# Side-chain replacements in a nanobody against a PTS subunit IIA

The target was PTS sugar transporter subunit IIA from Aerophobetes bacterium.

Target sequence: MVRFSEILGKDCINLNLKSKKKKDTIRELVDLIYKAGKIKDPQKVEKELIEREKIGTTGIGGGIAVPHIMTKEISGTVMAFGRKKEGLDFDAIDGEPVKLIFLLIGPKGEEATHLRLLCRLSRFLHDTQFKKALTEAKREEDVIEAFKKKEEEEG

Starting nanobody, numbered sequentially along the chain: QVKLQESGGGLVQPGGSLRLSCASSVPLDDLVKMGWYRQAPGKQRELVAGILTEVMIEYADSVKGRFTISRDDAKNTVFLQMNSLTTEDTAVYYCNAERLRGDTVEEYWGQGTQVTVSS

Folding the sequences together gives this model.
């Protein structure tokens, strides 16, 4: 079973996003995973993510967005986490600013794994203590530990 | 096997409303994703609205703000409320569901229900 704490590295966590709007935020997170060596073609990945957002916003309400795609550009699941405490405009379905952004990229051909991870993340996001831990994290390690703790509680 | 049964289609004037229903033969908690697709004559089938669990909802840009997807777990039913309809919304609307079985995503479709928007 793929665990978030095993795929999310410190180099893919940005606790102080600079961007104010959806497209710039996606670019900022794609640049982060590019600099971490997780992808080779950041422009193509960014374009695919923006095209996916046109199908429907992944700003799911409650201050959360989950931009996600499946692509040929990777061979294993890639994850990033970004935070902006002030909030940013991600066109969320409830019309509210987004503060916590989870980027999830899966390799083509592993659709069941990708879908399972999205469902699991969705369940974690119902937990107010988990969200509070991410909101209050001071270091990237705190984010990884919050995922690890939640994963251990679910088994 | 999962069976999906659509209802609620029909003929409506521009500006009107319809509510589509999709009854599932299994509890909705057994399904990971449900949604509505549509196919207009001569066009490819396209996503209209999808719901992944209760928190991840998506809409096609062309229906955002006019259509609402929802679910009623007690009735094993997913709904599509369609408001401010235009002739561009004329299509057969299909209910779709996905179930996880190991490493496989199983996909199920209803027979479709016709929506016609015409003056």
């Amino acid at each position: 079973m793929v665990r978030f704490s095993e795929i999310l590295g410190k180099d893919c966590i940005n606790l102080n996003l600079k961007s104010k709007k959806k497209k710039d935020t996606i670019r900022e997170l794609v640049d982060l995973i590019y600099k971490a060596g997780k992808i080779k073609d950041p422009q193509k990945v960014e374009k695919e993510l923006i095209e996916r957002e046109k199908i429907g916003t992944t700003g799911i309400g409650g201050g959360i967005a989950v931009p996600h795609i499946m692509t040929k550009e990777i061979s294993g699941t890639v994850m990033a986490f970004g935070r902006k405490k002030e909030g940013l405009d991600f066109d969320a379905i409830d019309g509210e600013p987004v503060k916590l952004i989870f980027l999830l990229i899966g390799p083509k051909g592993e659709e069941a794994t990708h879908l399972r991870l999205l469902c699991r993340l969705s369940r974690f996001l119902h937990d107010t203590q988990f969200k509070k831990a991410l909101t209050e994290a001071k270091r990237e390690e705190d984010v990884i530990e919050a995922f690890k703790k939640k994963e251990e509680e679910e088994g | 096997q999962v069976k999906l049964q659509e209802s609620g289609g029909g003929l409506v004037q521009p500006g009107g409303s319809l509510r589509l229903s999709c009854a599932s033969s299994v509890p909705l908690d057994d399904l990971v994703k449900m949604g509505w697709y549509r196919q207009a004559p001569g066009k490819q089938r396209e996503l209209v609205a999808g719901i992944l669990t209760e928190v991840m909802i998506e809409y096609a840009d062309s229906v955002k703000g006019r259509f609402t997807i929802s679910r009623d777990d007690a009735k094993n039913t997913v709904f599509l409320q369609m408001n401010s309809l235009t002739t561009e919304d004329t299509a057969v609307y299909y209910c779709n569901a996905e179930r996880l079985r190991g490493d496989t995503v199983e996909e199920y479709w209803g027979q479709g229900t016709q929506v016609t928007v015409s003056s």

Nothing here was measured: every structure and every effect on binding is a computed prediction.

## 1. L100V/G102V

In the binder's CDR3, L100 lay against the target's A112, L115 and R116, and G102 made a backbone hydrogen bond to R116. Computed binding went down sharply, leaving no reliable pose. Valine may have been too short at 100, or too restrictive for the backbone at 102.

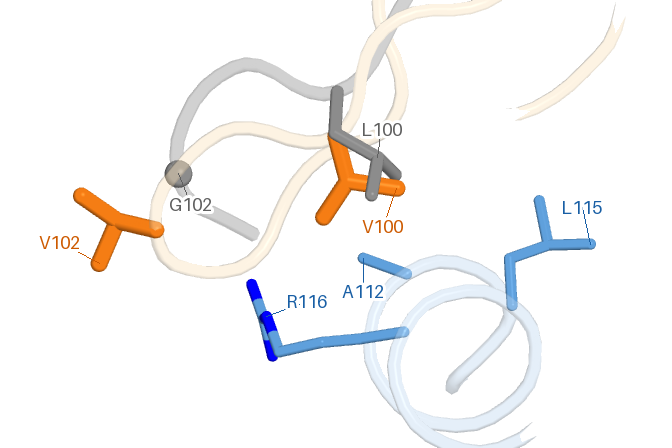
L100V/G102V near A112, L115 and R116, with old side chains gray, new ones orange and target residues blue. The close-ups each come from a single predicted structure, whose polar contacts are dashed; the text counts only contacts that most of the models share.

## 2. V32Y/M56F

The binder's V32, in CDR1, touched the target's L115 and C119, while M56, in CDR2, met I60, V66 and L118. The pair brought a large predicted loss and could not be placed with confidence. Either ring might have crowded the interface.

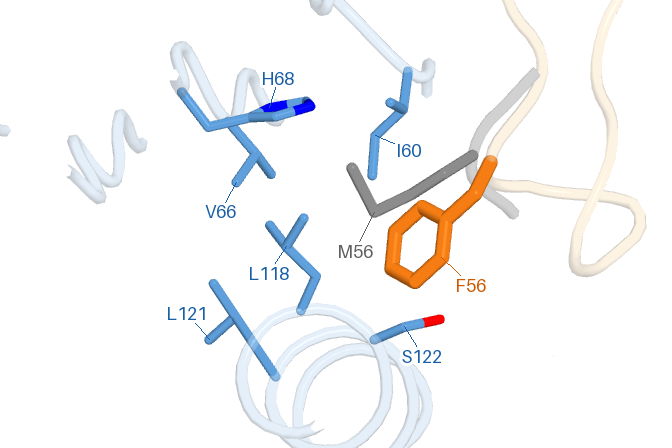
M56F, overlaid on the earlier pose, with the target's I60, V66, H68 and L118.

## 3. V55T/L100W

V55 of CDR2 rested on the target's S122 and H126, and L100 on the A112/L115/R116 helical patch. This variant scored far below the current lead, with no dependable geometry. Tryptophan's bulk or threonine's added polarity could have been responsible.

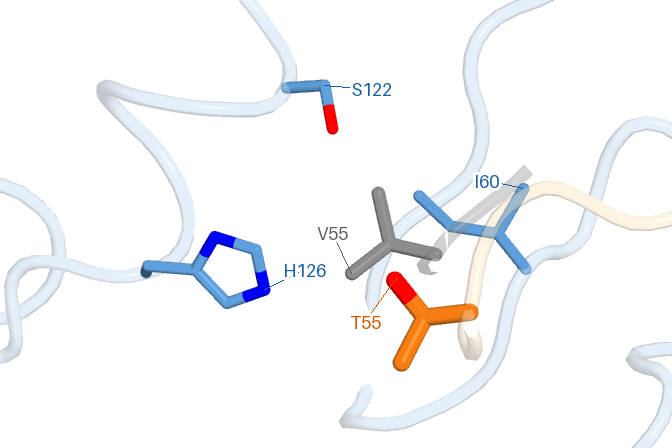
V55T on the earlier pose, near the target's I60, S122 and H126.

## 4. L52W/M56I

Both replacements fell in CDR2, where L52 contacted the target's L118 and C119, and M56 reached I60, V66 and L118. Predicted binding fell steeply, and the pose became uncertain. Perhaps the indole needed more room, or branched isoleucine could not match methionine's reach.

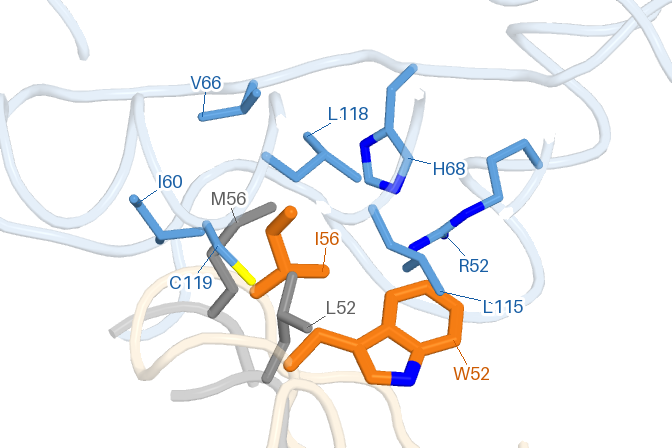
L52W/M56I among the target's I60, V66, H68, L118 and C119.

## 5. V32L/V105L

The binder's V32 and V105 shared the target's L115, with V32 also touching C119 and V105 touching E111 and A112. Lengthening both gave a large predicted loss and no credible complex. At least one site probably had little space to spare.

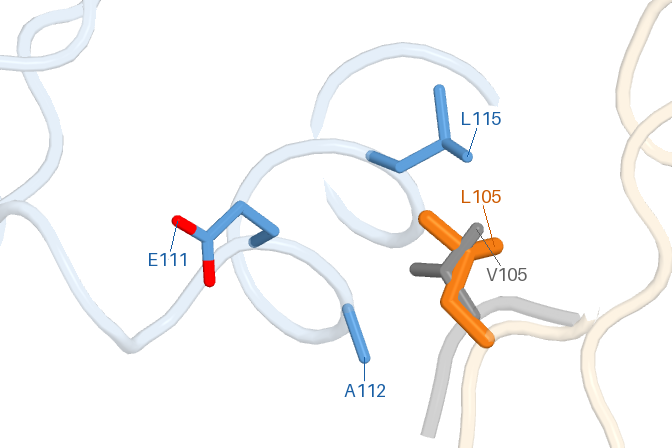
V105L, superposed on the earlier pose, beside the target's E111, A112 and L115.

## 6. L52F/L100R

These binder leucines covered the target's L118 and C119 (L52) and A112, L115 and R116 (L100). The variant was predicted to bind much worse, and its placement was unresolved. Arginine beside the target's R116 could have been repulsive, though the phenylalanine may also have contributed.

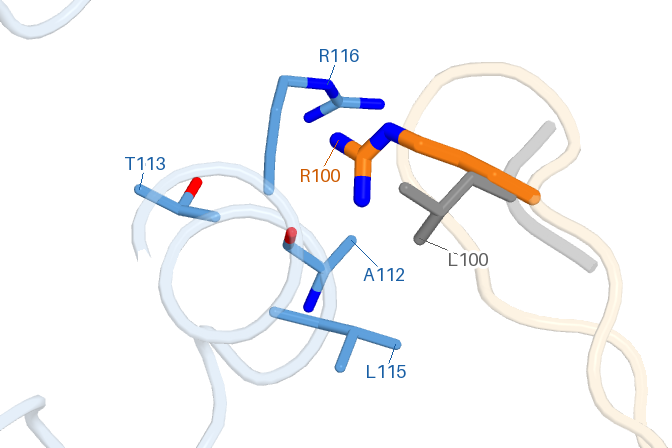
L100R on the earlier pose, with the target's A112, L115 and R116.

## 7. T53P/V55I

The binder's T53 contacted the target's C119 and S122 and hydrogen-bonded to the serine, while V55 touched S122 and H126. Computed binding went down.

The pose shifted, leaving P53 only grazing S122 and I55 against the target's L118, C119 and S122. The binder's E54 picked up H126 and M56 picked up H68, but M56 left I60 and V66, and L52 left C119. The new contacts apparently did not repay that lost hydrophobic packing.

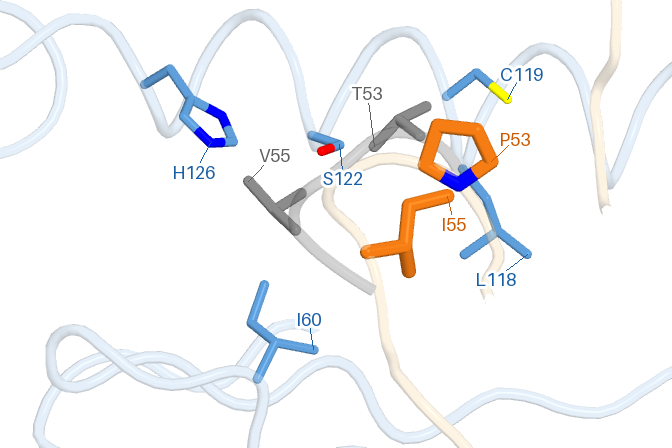
T53P/V55I near the target's I60, L118, C119, S122 and H126.

## 8. V32F/L100P

This step altered the binder's V32, against the target's L115 and C119, and L100, against A112, L115 and R116. The predicted loss was large, with no trustworthy pose. Phenylalanine may have overfilled its site, or proline may have distorted CDR3.

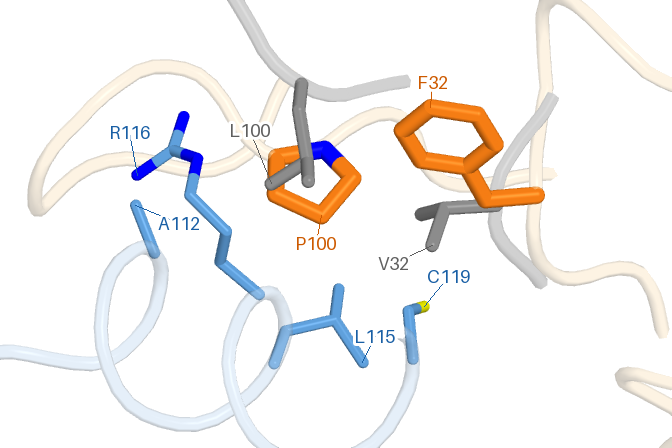
V32F/L100P, laid onto the earlier pose, beside the target's A112, L115, R116 and C119.

## 9. T53G/L100G

Glycines removed the binder side chains that met the target's C119 and S122 (T53) and A112, L115 and R116 (L100). The result scored far below the current lead and lacked a well-defined binding mode. Lost packing and looser loops were both plausible causes.

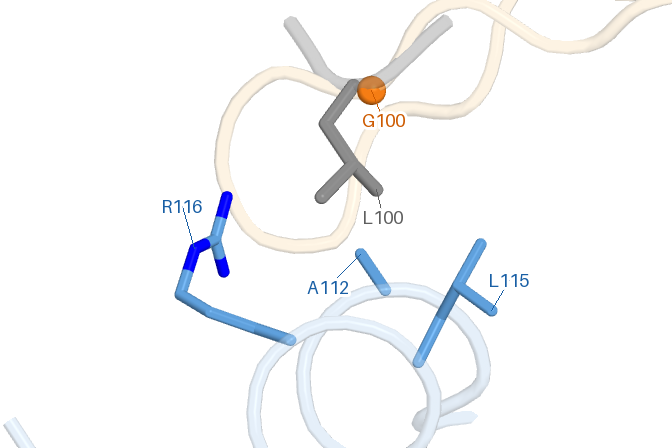
L100G on the earlier pose, facing the target's A112, L115 and R116.

## 10. L100D/D103F

In CDR3, L100 occupied its helical patch, whereas D103 only brushed the target's A112. Computed binding dropped heavily, and no convincing pose emerged. Every replacement of L100 had now accompanied a large loss, suggesting a need for leucine's size and nonpolar shape, although none was tested alone.

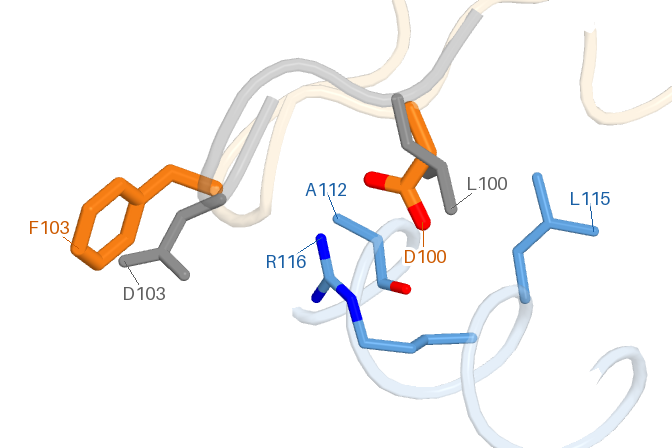
L100D/D103F, overlaid on the earlier pose, near the target's A112, L115 and R116.

## 11. M56F/Y59A

The current lead was still the starting design, whose M56 touched the target's I60, V66 and L118, and whose Y59 skimmed the target's I55 and G56. This pair gave a large predicted gain and became the current lead.

F56 kept methionine's partners and added the target's T58 and H68, while A59 formed a backbone-to-backbone hydrogen bond with the target's I55. Around them, the binder's T53 gained L118, V55 gained I60 and E58 gained I55. The binder's L52 left L118 and C119, and T53 lost its hydrogen bond to S122.

The ring probably filled this largely hydrophobic site better, and alanine may have let the backbones approach. Since M56F also appeared in step 2, that loss likely reflected V32Y or the presence of Y59.

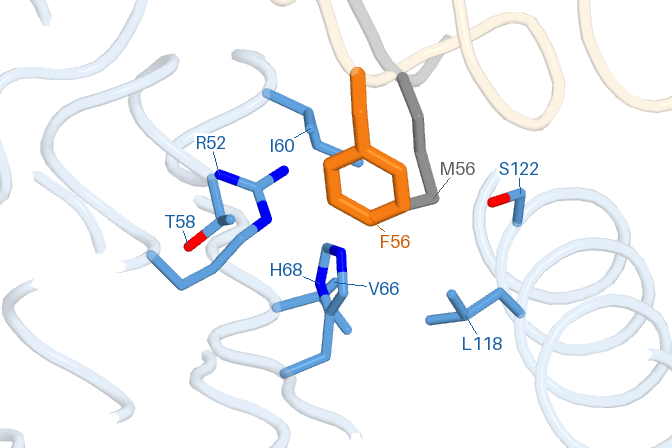
M56F with the target's T58, I60, V66, H68 and L118.

## 12. L52Y/E58L

The binder's L52 now leaned on the target's L115, and E58 touched I55 and formed a salt bridge with the target's R52. The variant was predicted to bind far worse than the current lead, with no secure pose. Losing the salt bridge or accommodating the ring might have cost it, but there were no reliable contacts to decide between them.

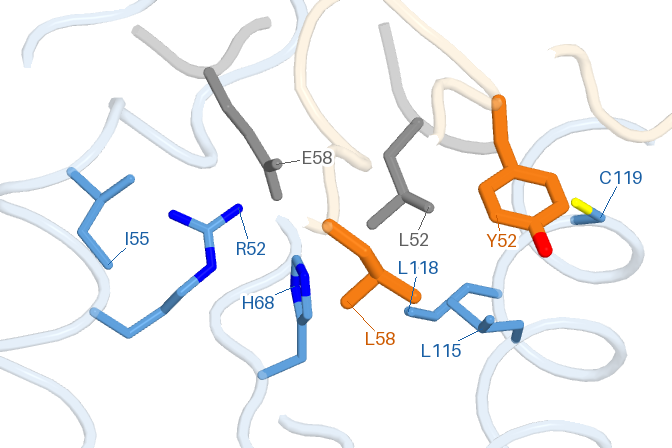
L52Y/E58L near the target's R52, I55, H68 and L115.

## 13. T53V/E58L

The binder's T53 sat on the target's L118 and C119, and E58 still engaged R52 and I55. Computed binding went up, and both replacements were carried forward.

V53 retained threonine's contacts. L58 stayed on the target's I55 without the salt bridge, and the binder's L52 slipped off L115. With the S122 hydrogen bond already gone, exchanging a hydroxyl for a methyl plausibly suited the nonpolar surroundings of position 53. Credit could not be divided, but the salt bridge was evidently dispensable here.

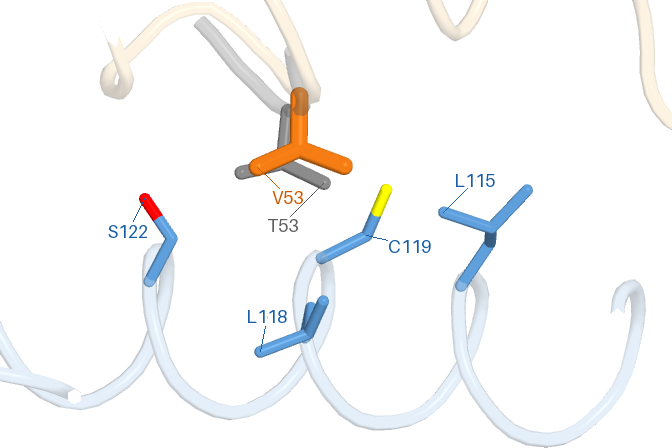
T53V beside the target's L115, L118, C119 and S122.

## 14. L52Y/E54K

In the current lead, the binder's L52 made only glancing contact with the target's H68 and L115, and E54 had no consistent partner. The variant scored above that lead and replaced it.

Y52 packed against H68 and L115 and hydrogen-bonded to the target's R52 and H68, while the binder's K54 remained unengaged. Tyrosine's combination of ring and hydroxyl was the likelier source of the gain, though the charge reversal may have mattered. Unlike in step 12, Y52 came with V53 and K54, so its value seemed to depend on its neighbours.

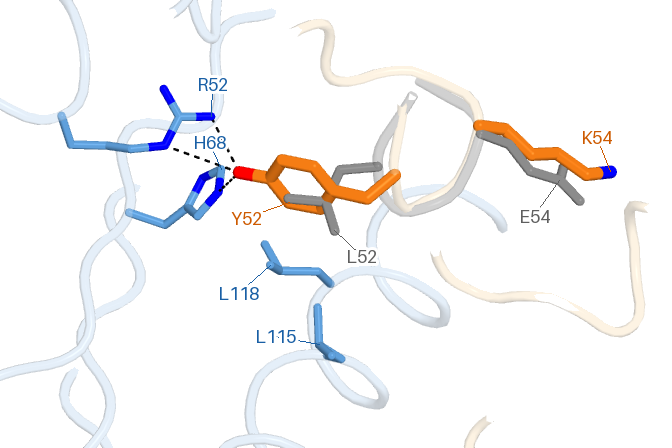
L52Y/E54K with the target's R52, H68, L115 and L118.

## 15. L58E/E98R

The binder's L58 lay on the target's I55, and E98, in CDR3, scarcely reached L115. The outcome was a predicted loss, so the current lead stood.

R98 formed a salt bridge with the target's E111, but the restored E58 made little contact with I55 and did not recover its bridge to R52. An exposed ion pair may have been worth less than the leucine's packing.

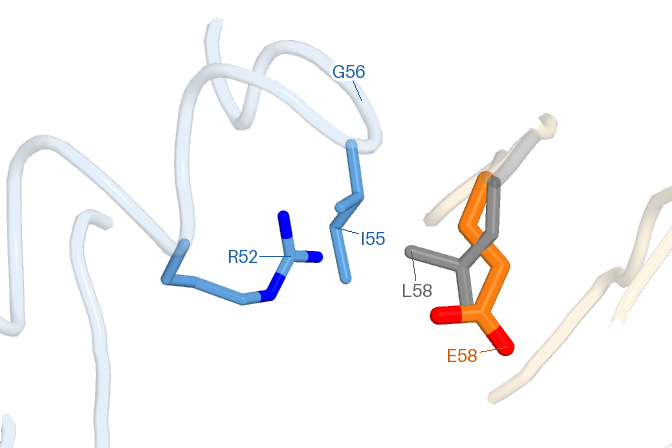
L58E near the target's R52, I55 and G56.

## 16. V53N/I57Q

The binder's V53 packed against the target's L118 and C119, while I57 lightly touched I55 and G56. Computed binding went down sharply, and the pose was no longer reliable. A polar amide probably suited the L118/C119 surface poorly, though I57Q could also have disturbed CDR2.

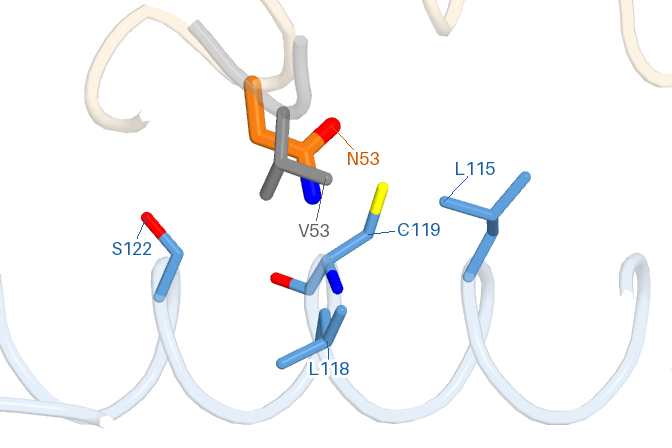
V53N on the earlier pose, with the target's L115, L118, C119 and S122.

## What the predictions favor

The best design came from step 14 and carried L52Y/T53V/E54K/M56F/E58L/Y59A, all in CDR2. It was predicted to bind far better than the start, with a confidently modelled interface.

Final sequence: QVKLQESGGGLVQPGGSLRLSCASSVPLDDLVKMGWYRQAPGKQRELVAGIYVKVFILAADSVKGRFTISRDDAKNTVFLQMNSLTTEDTAVYYCNAERLRGDTVEEYWGQGTQVTVSS

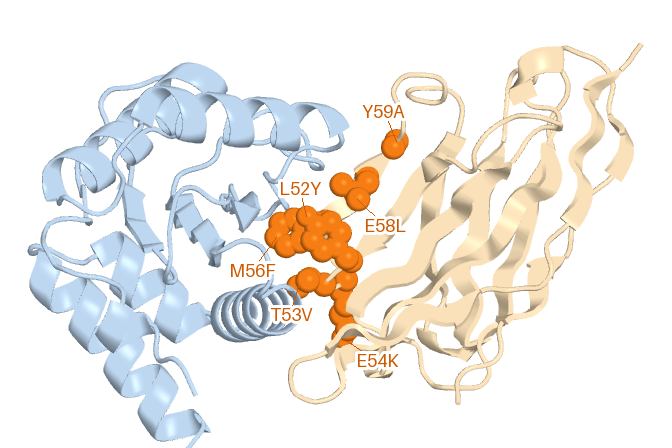
The whole final complex, with the target pale blue, the binder pale orange and side chains differing from the start as orange spheres.

The predictions favor a mostly hydrophobic CDR2. That means phenylalanine at binder position 56 against the target's T58, I60, V66, H68 and L118, small nonpolar residues at 53 and 55 against L118/C119 and I60 respectively, and leucine at 58 against I55. Polar anchoring comes from tyrosine at 52, bonded to the target's R52 and H68 in this CDR2 setting, from the backbone of alanine at 59, and from framework K64, bonded to the backbone of the target's K54.

Along the target helix from E111 to R116, they favor keeping the binder's V32, L100, G102 and V105. Since replacements always came in pairs, the cautions are inferences: avoid enlarging 32 or 105, replacing L100, putting glycine, proline or asparagine at 53, or trading hydrophobic packing for a salt bridge.